The target is the phosphopantetheine-binding protein, or a domain of it, from Saccharophagus degradans.

Target sequence: MSDQKQELTSWVVSQVSQLLMISEEDISTQANFFELGLDSQDHMAIIADLNEKLGTQFKTKVVDEHGTIEKLVAYVVENANEAQAV

Starting nanobody, numbered sequentially: QVQLVESGGGLVRTGGSLRLSCAASGSFSEIALTKWYRQAPGLQREWIATIRYDGRAFYASSVEGRFTGSRENEETVYLYLNNLEPEDTAVYYCEVYLRRSSRSYWGQGTQVTVSS

A model of the two together, with the target as the first chain:
Amino acid sequence: MSDQKQELTSWVVSQVSQLLMISEEDISTQANFFELGLDSQDHMAIIADLNEKLGTQFKTKVVDEHGTIEKLVAYVVENANEAQAV
Amino acid sequence: QVQLVESGGGLVRTGGSLRLSCAASGSFSEIALTKWYRQAPGLQREWIATIRYDGRAFYASSVEGRFTGSRENEETVYLYLNNLEPEDTAVYYCEVYLRRSSRSYWGQGTQVTVSS
């Protein structure tokens, strides 16, 4: 796993930990966001914070299409340059 | 020490209802998150519900509209199983996460059997 993927994964896990009030060690990166207990407002907050961190403009539908932390991070790392433009 | 006790399973007829209970006891046993799973013989364990500390509940599509989770208090969560079908037959498990713990705790499992 690339250093960028590792860093972003840890960061997203930290955001989810704060939203759910549970330990980072208890958060599966392979579980569906809905199964983790995150609603649409949580999805929007995660994407908004991610865009601020990376200078990107990903839409919230990215969470719907890549519905685990692992999949979201993989997609974001691969697509961050294209999402910055415009 | 934290102890987690499941109860409420049993045998019911198709269309029947049960209430499963998941209760934590011990020092600092405030539940932050509860997940419910079920496992039928020969199948993989299936997530079916998540209940947050604030009472928001999330369901797998296979049970949505029929099952309802609720947080009774800081130490007890219920799962109401309504309109049960033979396909709901399984051992049901709760997994809880406590606010002041870095691990989850699992119930022992409770059998639900739905007869036609």

All structures and binding outcomes here are computed rather than measured.

## Candidate 1: Y59M

Predicted binding after Y59M is stronger. Tyrosine and methionine at this CDR2 position both only graze target F34, so the contacts do not explain the gain. The mutation joins the baseline, the best design so far, on which each new candidate is built.

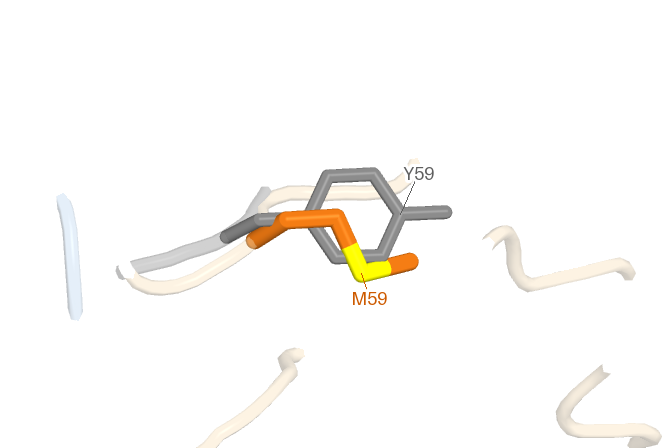
Y59M, with no target residue near enough to draw; close-ups show old side chains in gray, new ones in orange and target residues in blue. Only one of the repeated predictions is pictured each time, with dashes for its possible hydrogen bonds; only those that persist from model to model count as bonds in the text.

## Candidate 2: A32L+Y53L+F58Y+R99G

With A32L+Y53L+F58Y+R99G, the nanobody is expected to bind far worse. Binder L32 now leans against target M21 and I22, but positions 53 and 99 largely let go of M21, and Y58 misses target L38. Binder R52 also loses target L19 and L20, and binder R56 its salt bridge to target D42. Together these losses probably outweigh the new packing, and the baseline stays.

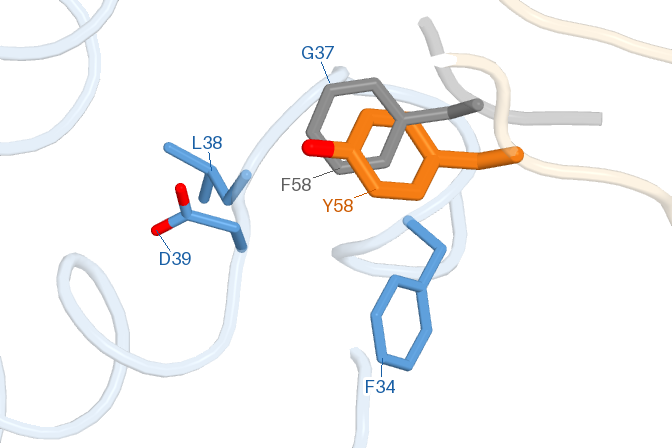
F58Y beside target F34, G37, L38 and D39.

## Candidate 3: R52W+F58N

Modelled binding after R52W+F58N falls far below the baseline. Binder R52 normally hydrogen-bonds to the backbone of target L19 and G37 and pairs with D42, while binder F58 covers target F34 and G37 through D39. Tryptophan cannot supply that charged network, but the variant has no reliable pose to show what takes its place.

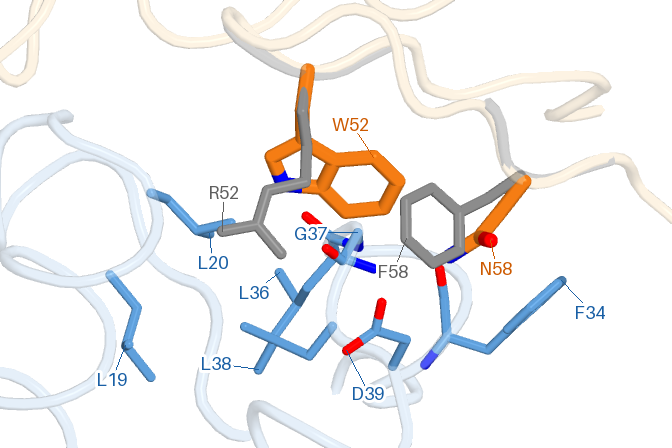
R52W+F58N laid onto the baseline pose, near target L19, L20, F34 and G37.

## Candidate 4: L33F+R99I

The predicted effect of L33F+R99I on binding is strongly unfavorable. In the baseline, L33 in CDR1 rests on target I22, and R99 in CDR3 on target M21. Hydrophobic replacements look reasonable for such partners, yet the complex cannot be placed with confidence, leaving the cause open.

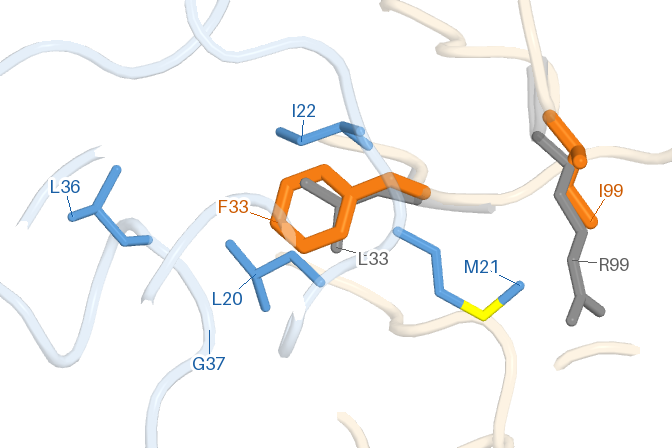
L33F+R99I with target L20, M21 and I22.

## Candidate 5: L33F+T50H

Computed binding after L33F+T50H is much weaker. The small T50 in CDR2 hydrogen-bonds to the backbone of target E35, and binder L33 meets target I22. Rings at these positions may crowd the interface, though no dependable pose is available to support that reading.

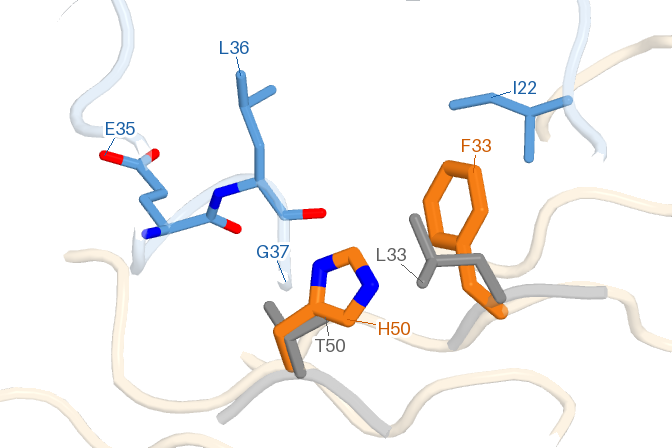
L33F+T50H with target I22, E35, L36 and G37.

## Candidate 6: F58T+S102G

As for F58T+S102G, the nanobody is predicted to bind better. T58 in CDR2 gives up target L38 but keeps F34, G37 and D39, adding a hydrogen bond to the F34 backbone. Position 102 in CDR3 still only skims target S23, E25 and D26, while the backbone of neighboring binder R103 gains a hydrogen bond to target D26, perhaps helped by glycine's flexibility. Binder L33 and T50 also pick up target L20 and G37, respectively. Both mutations carry forward, with their separate contributions unknown.

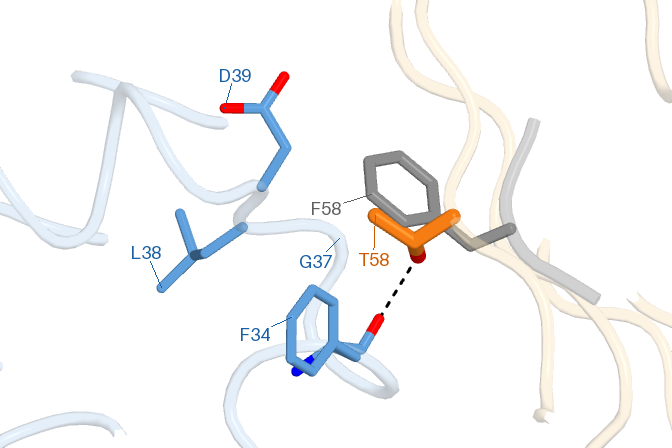
F58T beside target F34, G37, L38 and D39.

## Candidate 7: A32S+L33F+Y53L+S104K

Modelled binding after A32S+L33F+Y53L+S104K drops sharply from the new baseline. Binder F33 holds target I22 but loses L20, and binder L53 and R99 both come away from target M21. Target D26 gains a hydrogen bond from binder Y97 and loses the one from R103. Binder positions 32 and 104 have little contact to begin with, so thinner hydrophobic packing is a plausible cause.

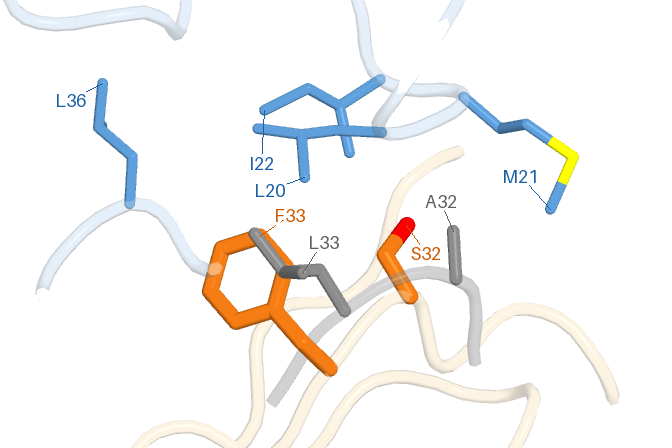
L33F and A32S near target L20, M21 and I22.

## Candidate 8: T50Y+R56T

T50Y+R56T has a very unfavorable computed effect on binding. It replaces the threonine that bonds to the backbone of target E35 and removes the positive charge paired with target D39. Either loss could matter, and the resulting pose is too uncertain to interpret.

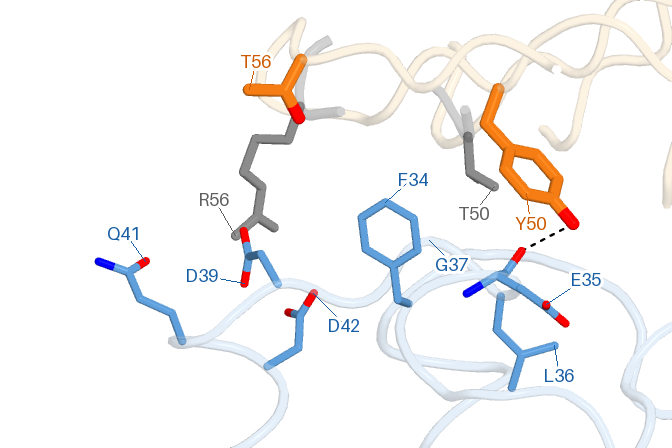
T50Y+R56T with target E35, G37, D39 and D42.

## Candidate 9: E30G+A32L+T58A+G102R

Predicted binding after E30G+A32L+T58A+G102R is far weaker. Binder R102 gains a salt bridge to target E25, binder L32 settles against target M21 and I22, and position 30 stays clear of the interface. However, A58 lacks the hydroxyl that bonds to target F34 and no longer reaches G37 or D39. Binder L33, R99 and R103 also lose contacts, apparently more than the gains can repay.

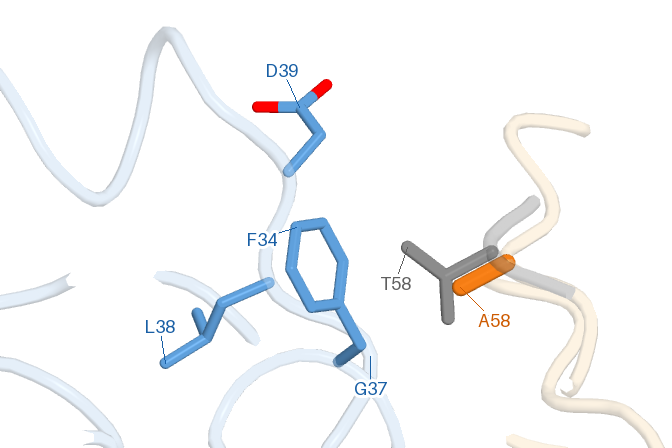
T58A beside target F34, G37, L38 and D39.

## Candidate 10: L33R+T50R+R52S+R103M

With L33R+T50R+R52S+R103M, the nanobody ends up binding much worse in the model. Long, charged side chains replace the leucine against target L20 and I22 and the threonine at target E35. Serine is probably too short to reproduce binder R52's bonds, whereas R103 holds target D26 through its backbone. No trustworthy pose emerges to separate these effects.

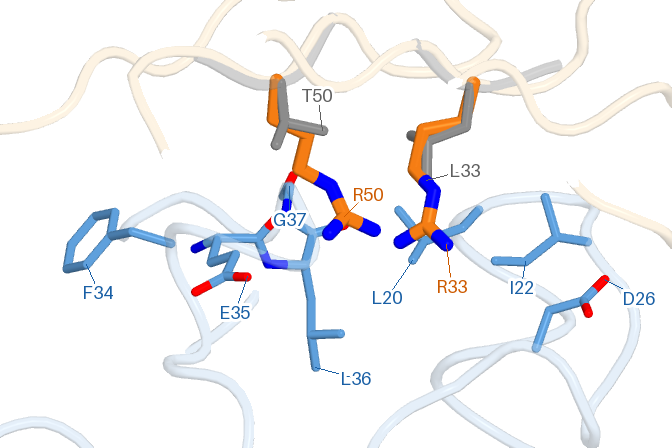
T50R and L33R laid onto the baseline pose, near target L20, I22, E35 and G37.

## Candidate 11: Y97R

Y97R moves computed binding steeply downward. This CDR3 arginine keeps the tyrosine's contact with target D26 and even adds a salt bridge. Meanwhile, binder R103 loses its backbone bond to the same aspartate, and binder L33 loses target L20. The new charge pair seems not to compensate for the missing ring and the disturbed contacts.

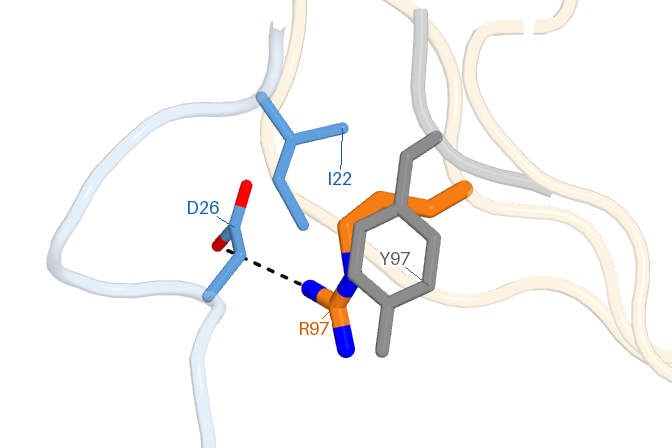
Y97R with target I22 and D26.

## Candidate 12: F28S+E30G+Y53H+R99G

The predicted effect of F28S+E30G+Y53H+R99G is favorable for binding. H53 in CDR2 keeps the tyrosine's contact with target M21, extends to L20 and hydrogen-bonds to the L19 backbone. Binder G99 only brushes target M21 and I22, but its neighbor R100 now lies against both. Binder L33 loses target L20, and CDR1 positions 28 and 30 make no lasting contact before or after. The histidine's bond and the rearranged CDR3 packing are both plausible contributors, and all four mutations enter the baseline.

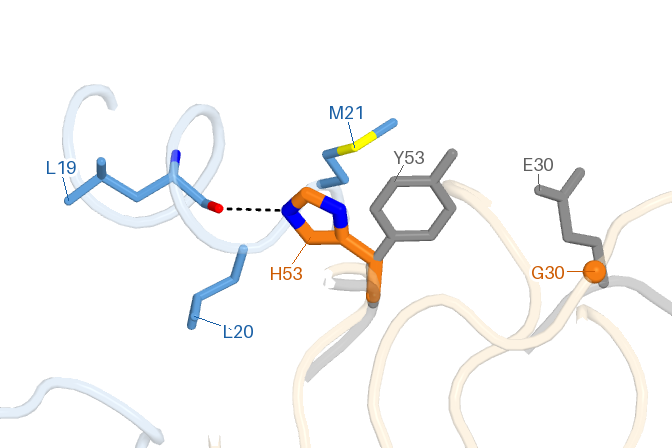
Y53H and E30G, shown with target L19, L20 and M21.

## Candidate 13: R56Y

Modelled binding after R56Y is much weaker. R56 in CDR2 forms salt bridges with target D39 and D42, whereas tyrosine scarcely reaches D39. Binder R52 also loses its bonds to the backbone of target L19 and G37. This suggests that R56 both matches the acidic patch and steadies its own loop.

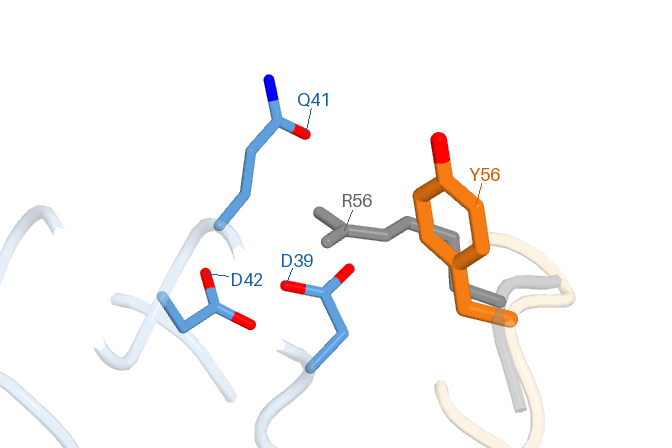
R56Y near target D39, Q41 and D42.

## Candidate 14: T50N+T58K+Y97P+G99Y

As for T50N+T58K+Y97P+G99Y, the nanobody is expected to bind far worse. Both threonines that bond to the target backbone are gone, as is the tyrosine against target I22 and D26. Adding proline and removing glycine may also reshape CDR3, but the new contacts cannot be assigned reliably.

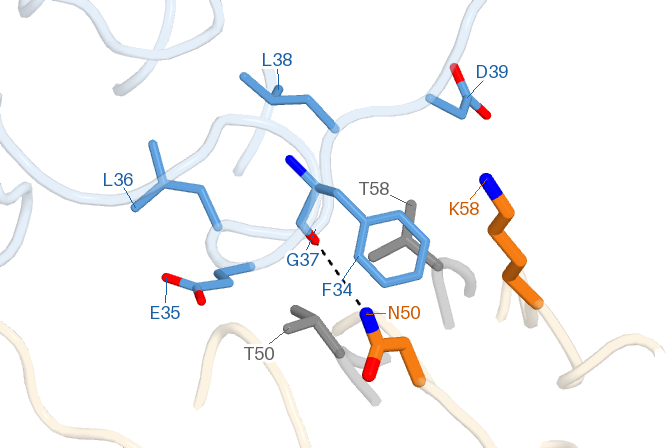
T50N and T58K with target F34, E35, G37 and D39.

## Candidate 15: T50I

Computed binding after T50I sinks far below the baseline. Isoleucine touches target E35, L36 and G37 but has no hydroxyl for the E35 backbone. Binder T58 also loses its hydrogen bond to target F34 and its contact with G37 and D39. A small polar side chain appears to matter more here than extra hydrophobic surface.

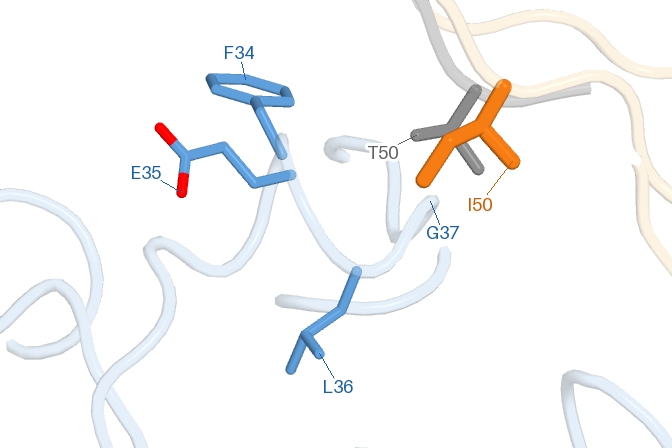
T50I beside target F34, E35, L36 and G37.

## Candidate 16: H53W+T58H

H53W+T58H is predicted to be highly unfavorable for binding. Binder W53 retains the histidine's contacts with target L19, L20 and M21. Binder H58 leaves target F34 and bonds to the G37 backbone instead. That points toward position 58, although a cost from the bulky tryptophan cannot be excluded.

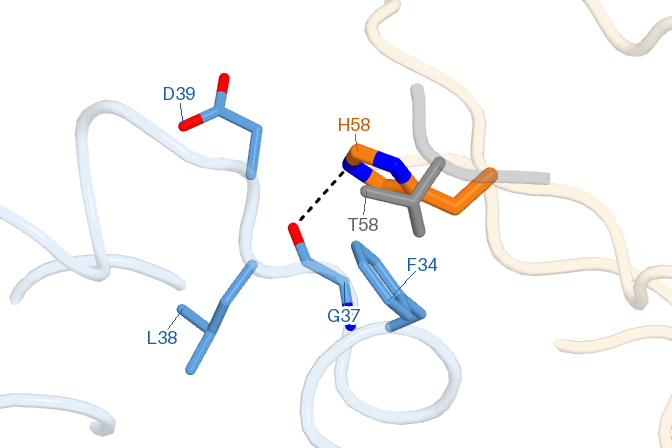
T58H beside target F34, G37, L38 and D39.

## Candidate 17: R52G

Predicted binding after R52G is weaker. Glycine keeps none of the arginine's interactions: the backbone bonds to target L19 and G37, the contact with L20 or the salt bridge to D42. Their loss likely explains the decline, which is nonetheless milder than with R56Y or T50I.

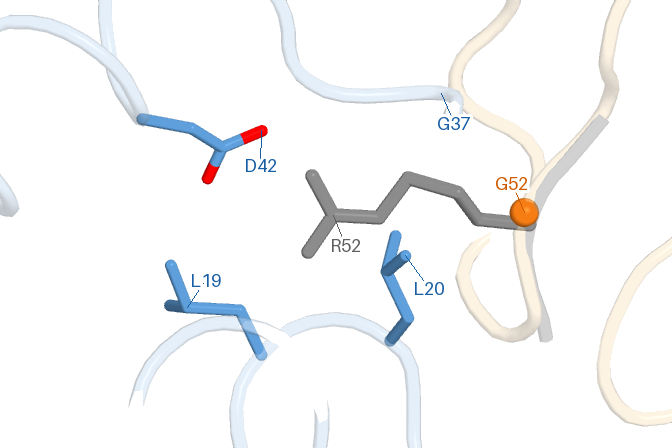
R52G with target L19, L20, G37 and D42.

## Candidate 18: K35L+T58I

With K35L+T58I, the nanobody binds far worse in the model. Binder position 35 has only glancing contact with target E35 either way, though it loses a complementary charge. Binder I58 still meets target F34, but without the hydrogen bond or the contact with D39, and binder Y97 and R100 both lose target I22. The missing hydroxyl may contribute, and the baseline is unchanged.

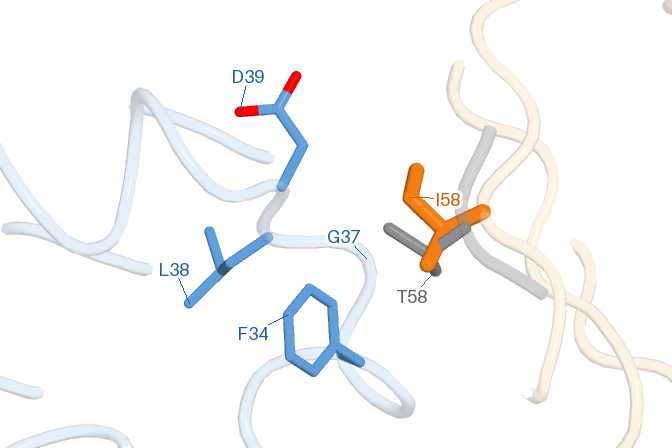
T58I beside target F34, G37, L38 and D39.

## The resulting design

Candidate 12 is the best overall, with predicted binding far stronger than at the start and a confidently modelled interface. It carries F28S+E30G+Y53H+F58T+Y59M+R99G+S102G.

Final sequence: QVQLVESGGGLVRTGGSLRLSCAASGSSSGIALTKWYRQAPGLQREWIATIRHDGRATMASSVEGRFTGSRENEETVYLYLNNLEPEDTAVYYCEVYLGRSGRSYWGQGTQVTVSS

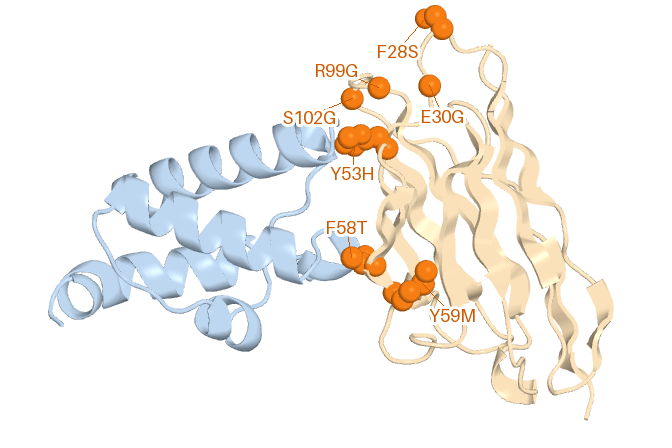
The final complex, with the target pale blue, the binder pale orange and side chains that differ from the start as orange spheres.

## What this target wants

The predictions favor a CDR2 that hydrogen-bonds to exposed target backbone and brings positive charge to target D39 and D42. That means small hydroxyl side chains at binder 50 and 58, facing target E35 and F34, arginines at binder 52 and 56, and histidine at 53 beside target L19. Single mutations support T50, R52 and R56, while the case for H53 and T58 rests on combinations. Binder M59 is also favored, for reasons the contacts leave unclear.

Around this core, the preferred design covers target M21 and I22 with binder L33, H53, Y97 and R100, the last also hydrogen-bonding to target S17. Framework W47 lies against target F34 and E35 but is untested.

The predictions argue against bulky replacements at binder 33 and 50, removing either threonine's hydroxyl, and giving up the CDR2 arginines. They also discourage trading established contacts for a new salt bridge to target E25 or D26.